Antibody Fv variants against a DUF3515 domain-containing protein

The binder covers a largely nonpolar surface on a DUF3515 domain-containing protein from Ornithinimicrobiaceae. This surface spans strands, loops and a proline-rich helical stretch, with a cluster of acidic residues alongside. All structures and binding effects described here are computed rather than measured, so however plausible, they remain predictions.

Target sequence: MRPRTGLLAAALGLVSLTACGEGAVRAVPFDASDSAVCLEVAARWPGTIGPYEARVTAVQSEGVAAWGEPPIVARCGKAPPGPTTDPCIDVGGVDWVATVLDDGGTMFTTYGRDPAIEVLVPESYDSHPLLLPPLDDAARVVPQTLGECSSPQG

Starting Fv: VH: EVQLVQSGAEVKKPGESLKISCKGSGYDFTSHLLGWVRQMPGKGLEWMGDIWPLTSGTTYSEKFKVQVTISADKSISTAYLQWSSLKASDTAMYYCARWFLGGIPKKPYSSDYWGQGTLVTVSS VL: DIVMTQTPLSLSVTPGQPASISCRSSQSLLNDFDKFFLHWYLQKPGQSPQLLIYKISDRASGVPDRFSGSGSGTDFTLKISRVEAEDVGVYYCSQWSDEILTFGQGTKVEIK

Computed backbone of the complex, before any changes:
Amino acid sequence: MRPRTGLLAAALGLVSLTACGEGAVRAVPFDASDSAVCLEVAARWPGTIGPYEARVTAVQSEGVAAWGEPPIVARCGKAPPGPTTDPCIDVGGVDWVATVLDDGGTMFTTYGRDPAIEVLVPESYDSHPLLLPPLDDAARVVPQTLGECSSPQG
Amino acid sequence: EVQLVQSGAEVKKPGESLKISCKGSGYDFTSHLLGWVRQMPGKGLEWMGDIWPLTSGTTYSEKFKVQVTISADKSISTAYLQWSSLKASDTAMYYCARWFLGGIPKKPYSSDYWGQGTLVTVSS
Amino acid sequence: DIVMTQTPLSLSVTPGQPASISCRSSQSLLNDFDKFFLHWYLQKPGQSPQLLIYKISDRASGVPDRFSGSGSGTDFTLKISRVEAEDVGVYYCSQWSDEILTFGQGTKVEIK
């Protein structure tokens, strides 16, 4: 016996359930990620970072954006880093502190800007600093008023 | 001041190995991309590859990726370009460069900087 | 890899006259990343290359305002409004896409 209408409805329901929620990037916003300044930062998130397309994030906050697979994740609203021995790189006039993570990825945090922007780059990418220039316009929304990185690496 | 100082000129025969160097000073060597560029006599610039010394991550031009090895020793702020077996067609000037990554340049970290070049001559 | 094609390959200019160099990419700049890395370099005789223009149209520090860059899509142009003796050398455009850096063939600029 074939309940034609019932079978079609059940099949559509099963397809819908299997497609739900896949691919969303799980990134947790900072408390300040939806602040006025971070909304201004978010207006300048790049559409892509290189060949890497923007991704949907699981928690909706304009101060959070992601690109590629595995995801490069940017979050506005981080407390500015204090003095550190971690390396500092100047990318187009924006100072970033670089921290190599235990998983081999790199965390870049803007220096001297409040709030800071954090960018997490997974290990699988080769030229991690090369991924930062598209973020210059977003980073410059927050003026650098808290000092620049020290000239000597020390 | 930012400087990239390369090893001296080399005269080699086909089949010999070679490792040339590029020493960076005046900046945080580990946090900046460093690349190698070939210029054959009378010809243009050819990108060979990059290294990010902090992670030792390397990217190669497809043309060069089986011909050379790019490496760095961050403890002495030095990058290397290496051949296991030179060919006469490897005769060229080789530059190292610390790349400018965009934005408005500011000293000392916001411009690209190039080494003086290493002339490699490979002939019988 | 993206191919960057420069024209002309050689240019003789009377001092004080304008010069224009074209650079065409084999693929359109599709996104902000590709546009961000469209650069021009100058290699003066006997010297290493130096950055002249970045991000299509922005002058590097210390570059005189007689140099300007423009373009979009696949077509980019470097202009020198009044060529001076110190501008002699080879000009290269470049693009960084998919972590691959590609130079144009170079345009040699000489004074007549």
């Amino acid at each position: 016996m074939r309940p034609r209408t019932g079978l079609l409805a059940a099949a559509l329901g099963l397809v819908s359930l299997t497609a739900c929620g896949e691919g969303a990037v799980r990134a947790v916003p900072f408390d300040a990620s939806d602040s006025a300044v971070c909304l201004e930062v978010a207006a300048r998130w790049p559409g892509t970072i290189g060949p890497y397309e923007a991704r949907v994030t699981a928690v909706q906050s304009e101060g959070v954006a992601a690109w590629g697979e595995p995801p490069i994740v940017a979050r506005c609203g981080k407390a500015p880093p204090g003095p550190t021995t971690d390396p500092c790189i100047d990318v187009g006039g924006v100072d970033w502190v670089a921290t190599v993570l235990d998983d081999g990825g790199t965390m870049f945090t803007t220096y001297g800007r409040d709030p800071a922007i954090e960018v997490l780059v997974p290990e699988s990418y080769d030229s991690h600093p090369l991924l930062l220039p598209p973020l210059d316009d977003a980073a410059r929304v927050v003026p650098q008023t808290l000092g620049e990185c020290s000239s000597p690496q020390g | 001041e930012v400087q990239l100082v390369q090893s001296g000129a080399e005269v080699k025969k086909p089949g010999e190995s070679l490792k040339i160097s590029c020493k960076g000073s005046g900046y945080d060597f580990t946090s900046h991309l460093l690349g190698w560029v070939r210029q054959m006599p009378g010809k243009g610039l050819e990108w060979m590859g990059d290294i990010w010394p902090l992670t030792s991550g390397t990217t190669y031009s497809e043309k060069f990726k089986v011909q050379v090895t790019i490496s760095a020793d961050k403890s002495i702020s030095t990058a290397y370009l290496q051949w296991s077996s030179l060919k006469a067609s490897d005769t060229a000037m080789y530059y190292c460069a610390r790349w400018f990554l965009g934005g408005i340049p500011k000293k000392p970290y916001s411009s690209d900087y190039w080494g003086q070049g290493t002339l490699v001559t490979v002939s019988s | 890899d993206i191919v960057m094609t420069q024209t002309p390959l050689s240019l003789s200019v009377t001092p004080g006259q304008p010069a224009s160099i074209s650079c065409r990419s084999s693929q359109s700049l599709l996104n902000d990343f590709d546009k961000f890395f469209l650069h021009w370099y100058l290699q003066k005789p006997g010297q290493s290359p130096q950055l002249l223009i970045y991000k299509i149209s922005d002058r590097a520090s210390g570059v005189p305002d007689r140099f300007s860059g423009s373009g979009s899509g696949t077509d980019f142009t470097l202009k020198i409004s009044r060529v001076e003796a110190e501008d002699v050398g080879v000009y290269y455009c470049s693009q960084w896409s998919d972590e691959i850096l590609t130079f144009g063939q170079g345009t040699k600029v000489e004074i007549k």

Numbering is sequential along each chain, and binder residues are labelled heavy or light. At the start, heavy Trp52 lies against target Thr106, Phe108, His128 and Pro129. Heavy Leu33 and light Phe37, Trp96 and Glu99 gather around target Leu130, while heavy Lys106 forms salt bridges with target Asp95 and Glu148. This design is the current lead until a candidate surpasses it.

For binding to the target, heavy Leu33→Tyr + heavy Lys106→Ile + heavy Ser110→Thr is predicted to be strongly detrimental. No reliable pose emerges. Isoleucine cannot keep the lysine's salt bridges, and tyrosine may crowd target Ser127 and Leu130. The replaced serine has no steady contact to lose.

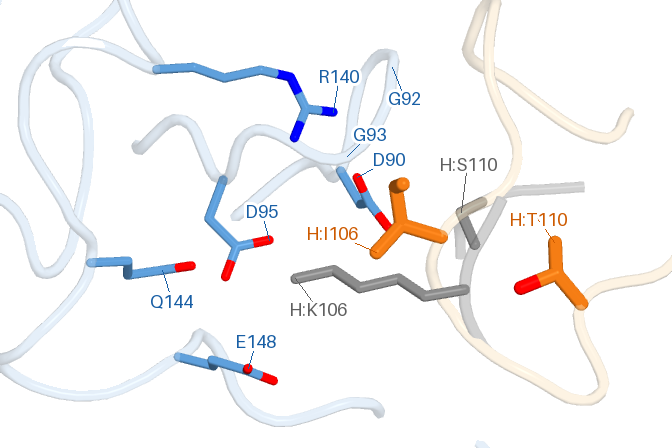
Heavy Lys106→Ile + heavy Ser110→Thr, with old side chains in gray, new ones in orange and target residues, including Asp90, Asp95 and Glu148, in blue. These views use one predicted model apiece and draw its polar contacts as dashes; a bond that most other predictions lack is treated as absent in the text.

Given heavy Lys106→Asp + light Phe33→Tyr + light Glu99→Gly, the candidate is expected to fall short of the current lead. The old light-chain residues touch target Pro134 and Leu130, and the new pose is uncertain. One plausible cause is repulsion between the new aspartate and target Asp95 and Glu148.

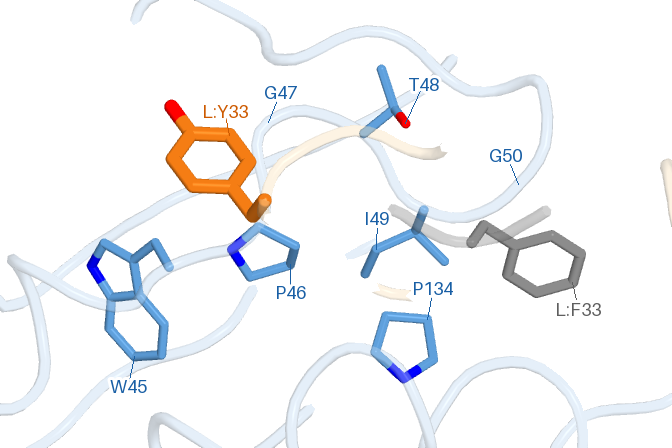
Light Phe33→Tyr, laid onto the earlier pose, near target Ile49, Gly50 and Pro134.

Should heavy Ser31→Asp + heavy Leu33→Gln + light Phe36→Ile be adopted, the target is predicted to be held far more weakly. The binder cannot be placed with confidence. The heavy-chain replacements put more polar groups at contacts with target Pro87 and Leu130, where shedding water may be costly. Light Phe36 has no steady contact in the lead.

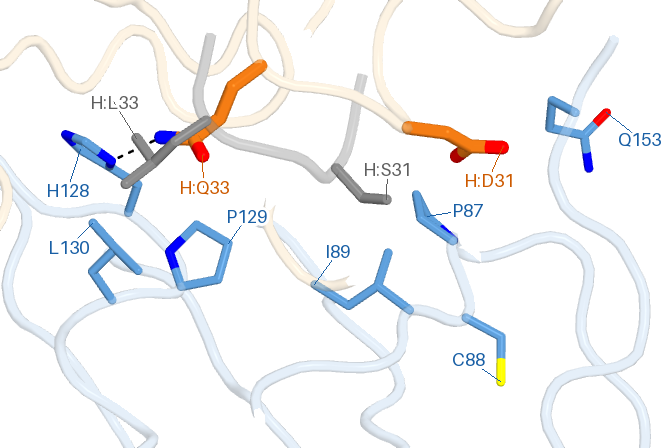
Heavy Ser31→Asp + heavy Leu33→Gln near target Pro87, Pro129 and Leu130.

With heavy Leu54→Asn + heavy Gly57→Met + light Asp32→Pro, the binder is modelled to bind much less readily. Its pose is unresolved. Asparagine probably matches target Pro87 and Val100 less well than leucine, methionine adds bulk near target Asp126, and proline may distort the light-chain loop.

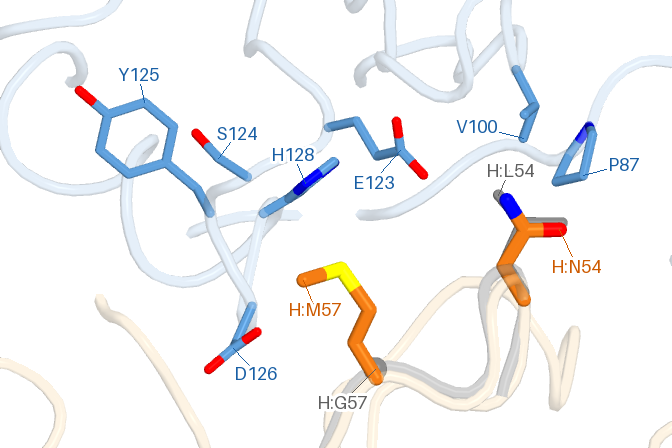
Heavy Leu54→Asn + heavy Gly57→Met, laid onto the earlier pose, near target Pro87, Val100 and Asp126.

The binder is altered by heavy His32→Met + heavy Gly57→Asn + heavy Lys106→Asp + light Asp98→Phe. Its predicted grip is thereby greatly loosened, and no dependable pose results. The charge reversal facing the target's acidic cluster is again a suspect, although changes beside target Ile89, Asp126 and Pro51 may contribute.

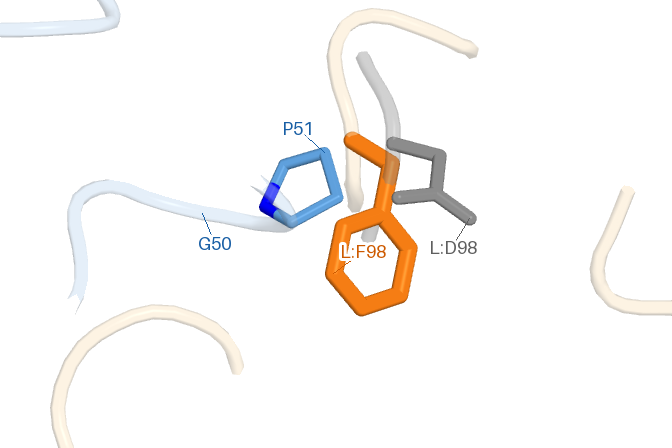
Light Asp98→Phe near target Gly50 and Pro51.

For computed binding, heavy Leu101→Asp + heavy Gly103→Ala + light Asp32→Ser + light Asp98→Ser is highly detrimental. In the lead, heavy Leu101 grazes target Ile89, Val91, Pro129 and Leu130, a nonpolar setting likely to disfavor a carboxylate. Without a trustworthy pose, that explanation is tentative.

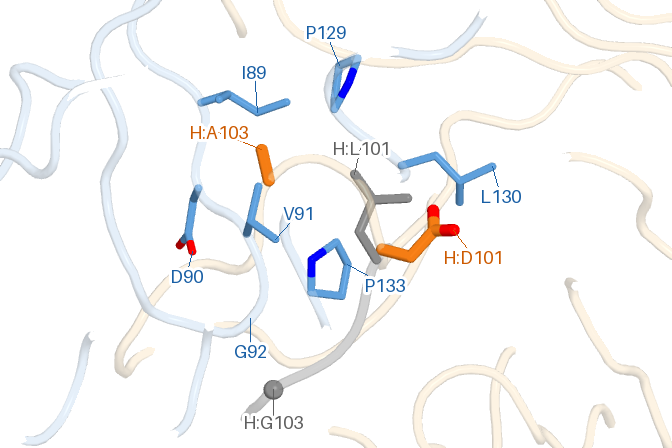
Heavy Leu101→Asp + heavy Gly103→Ala, laid onto the earlier pose, near target Val91, Gly92 and Leu130.

Given heavy Trp52→Pro + heavy Leu54→Trp + light Phe33→Leu + light Phe36→Val, the candidate is expected to bind far less well than the current lead. Its placement is uncertain. Proline is unlikely to reproduce the broad contact of heavy Trp52 around target Phe108, and a tryptophan introduced nearby apparently does not compensate.

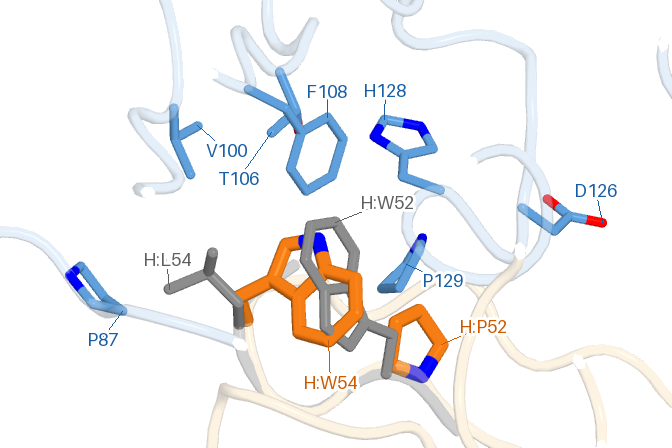
Heavy Trp52→Pro + heavy Leu54→Trp, laid onto the earlier pose, near target Val100, Phe108 and Pro129.

Should heavy Lys107→Arg + light Phe33→Tyr + light Asp98→Gly be adopted, the target is predicted to be held more tightly. Where the lysine has no steady contact, heavy Arg107 forms salt bridges with target Asp90, Asp95 and Glu148 and a hydrogen bond to Gln144. Its broad guanidinium group plausibly suits these clustered acids. Light Tyr33 keeps the contact with target Pro134 and also reaches Ile49 and Gly50. Light Gly98 eases off target Pro51, while light Glu99 gains hydrogen bonds to the backbone of target Asp126 and Ser127. The credit cannot be divided, and all three replacements enter the current lead.

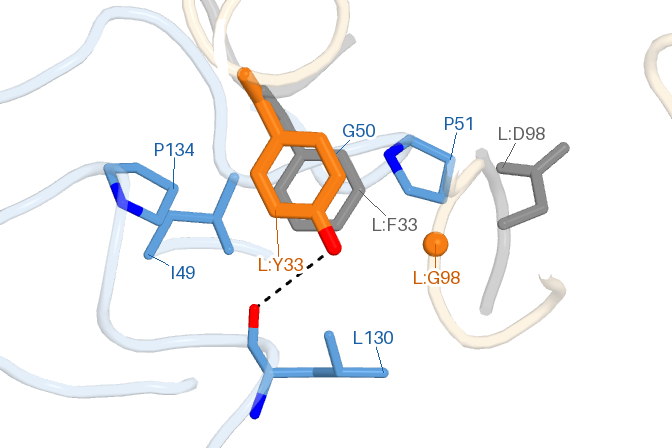
Light Phe33→Tyr + light Asp98→Gly near target Ile49, Gly50, Pro51 and Pro134.

With light Trp96→Arg, the binder is modelled to bind more readily. Both side chains rest against target Leu130, arginine perhaps through its hydrocarbon stem, and light Glu99 gains a contact with the same leucine. These small differences do not fully explain the gain. The replacement is carried forward.

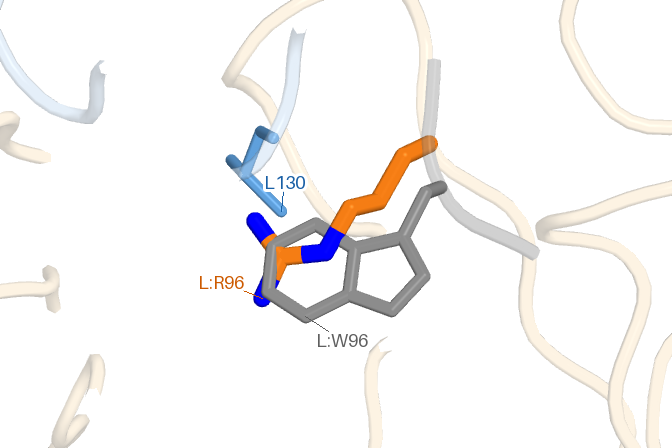
Light Trp96→Arg beside target Leu130.

The binder is altered by light Arg96→Gly. Its predicted grip is thereby greatly loosened. Glycine loses the contact with target Leu130, and the pose shifts: heavy Leu33 moves from target Ser127 and Leu130 to His128 and Pro129, and heavy Thr55 leaves target Val100. A large side chain here, whether tryptophan or arginine, seems to help seat the binder.

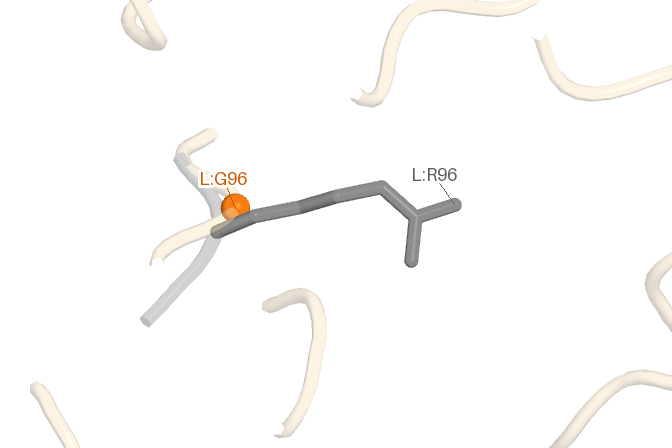
Light Arg96→Gly, with the old binder laid onto the new pose and no target residue close enough to draw.

For binding to the target, heavy Gly103→Asn + light Phe36→Tyr + light Arg96→Pro is predicted to be severely detrimental. No clear pose is found. In the current lead, light Phe36 meets target Pro133 and heavy Gly103 skims target Gly92 and Gly93. Asparagine may not fit against that loop, and proline probably cannot replace the arginine's reach to target Leu130.

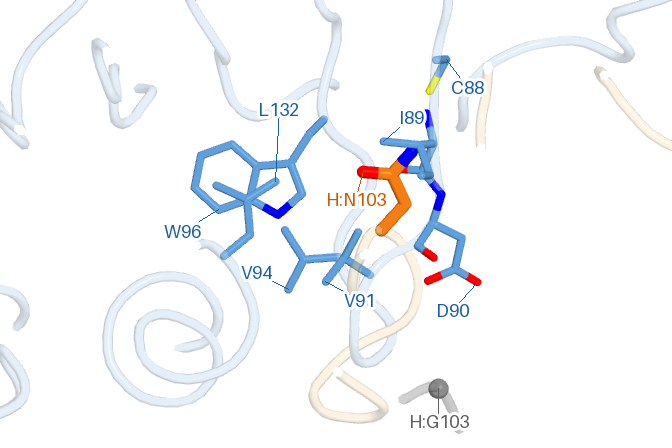
Heavy Gly103→Asn, laid onto the earlier pose, near target Ile89, Asp90 and Val91.

Given heavy Ser31→Arg + heavy Thr55→Pro + heavy Gly103→Ala, the candidate is expected to fall far short of the current lead. Local contacts survive, and the arginine adds target Ile89 to Pro87. However, the pose shifts, and heavy Trp52 loses target Phe108 and His128 while heavy Leu33 loses target Ser127. These losses may outweigh the local gain.

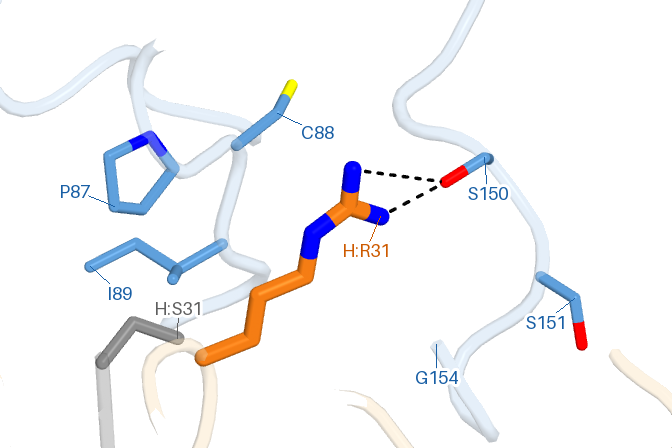
Heavy Ser31→Arg near target Pro87, Cys88 and Ile89.

Should heavy Leu33→Val be adopted, the target is predicted to be held about as tightly. Valine keeps target Leu130 and exchanges Ser127 for Pro129. Heavy Leu101 gains contact with target Leu130, while heavy Thr59 loses its hydrogen bond to target Ser127. A smaller aliphatic residue appears tolerated, but the current lead keeps leucine.

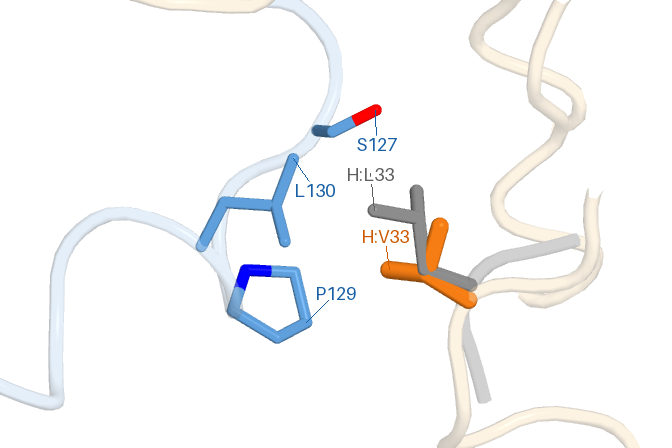
Heavy Leu33→Val near target Ser127, Pro129 and Leu130.

With heavy Asp28→Asn + heavy Ile104→Asn + light Gly98→Asp + light Glu99→Gly, the binder is modelled to bind far more readily. Removing light Glu99 sacrifices its hydrogen bonds to the target backbone but takes a negative charge away from target Asp126, which may relieve repulsion. All four new residues only brush the target. Elsewhere, heavy Leu101 settles against target Leu130, heavy Thr59 hydrogen-bonds to target His128, and heavy Trp52 exchanges target His128 for Ser127. No single cause is isolated, and the candidate becomes the current lead.

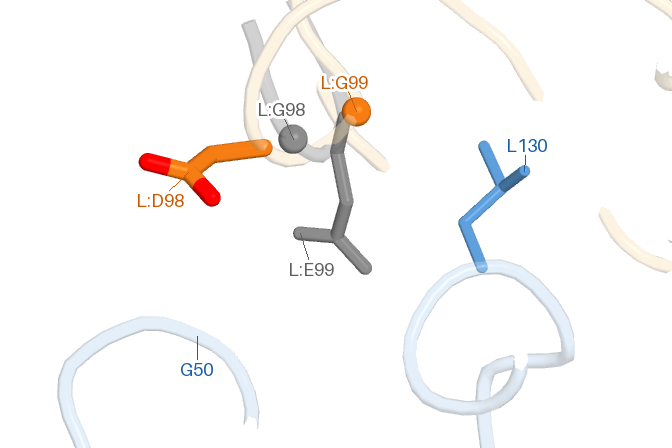
Light Glu99→Gly + light Gly98→Asp, with the old binder laid onto the new pose, near target Gly50 and Leu130.

The binder is altered by heavy His32→Tyr + heavy Thr55→Leu + heavy Gly102→Val. Its predicted grip is thereby much loosened. The leucine reaches target Val100 and His128 and the valine meets target Gly92, while the tyrosine makes no steady contact. However, heavy Leu101 and Arg107 lose their hydrogen bonds to the backbone of target Gly92 and Cys149, respectively. The added bulk may displace the heavy CDR3 loop.

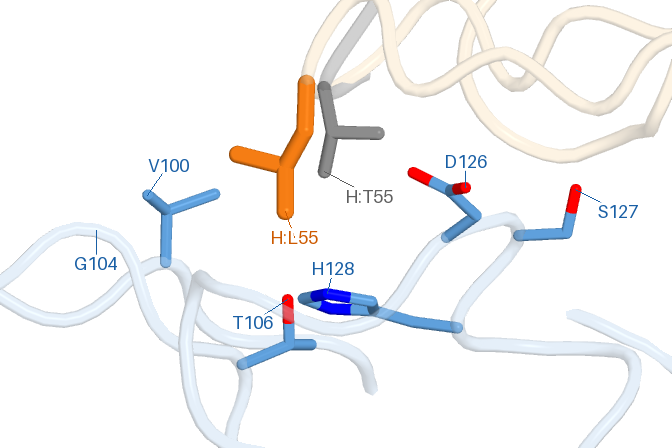
Heavy Thr55→Leu near target Val100, Ser127 and His128.

The best design overall carries heavy Asp28→Asn + heavy Ile104→Asn + heavy Lys107→Arg + light Phe33→Tyr + light Trp96→Arg + light Glu99→Gly, with light Asp98 restored. It is predicted to bind far better than the start, and its interface is modelled with confidence.

Final Fv: VH: EVQLVQSGAEVKKPGESLKISCKGSGYNFTSHLLGWVRQMPGKGLEWMGDIWPLTSGTTYSEKFKVQVTISADKSISTAYLQWSSLKASDTAMYYCARWFLGGNPKRPYSSDYWGQGTLVTVSS VL: DIVMTQTPLSLSVTPGQPASISCRSSQSLLNDYDKFFLHWYLQKPGQSPQLLIYKISDRASGVPDRFSGSGSGTDFTLKISRVEAEDVGVYYCSQRSDGILTFGQGTKVEIK

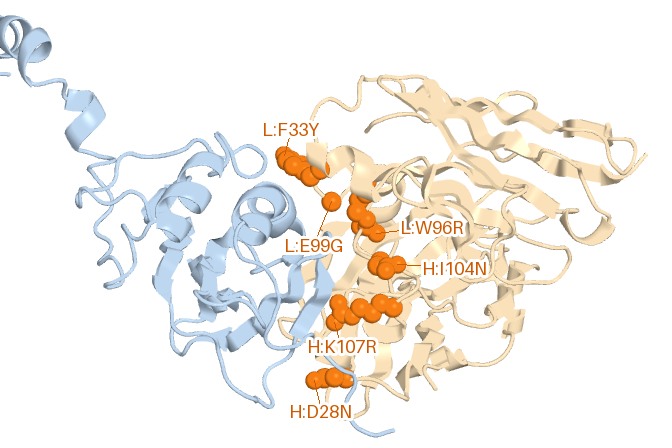
The whole final complex, with the target in pale blue, the binder in pale orange and side chains that differ from the start as orange spheres.

For this target, the predictions favor close packing around Leu130: aliphatic residues at heavy 33 and 101, phenylalanine at light 37, and a long side chain at light 96, where arginine outranks tryptophan. Heavy Trp52 and Leu54 cover the target strands bearing Ala98, Val100 and Phe108, while aromatic light Tyr33 covers target Pro133 and Pro134. The acidic cluster appears to want a positive partner, here heavy Arg107, supported by hydrogen bonds from heavy Ser110 to target Asp90 and from heavy Tyr109 to the backbone of target Cys88.

The predictions most directly disfavor glycine at light 96. Evidence from combined replacements is less certain, but argues against acidic residues at heavy 101, heavy 106 or light 99, against losing heavy Trp52, and against enlarging the glycines at heavy 57, 102 and 103.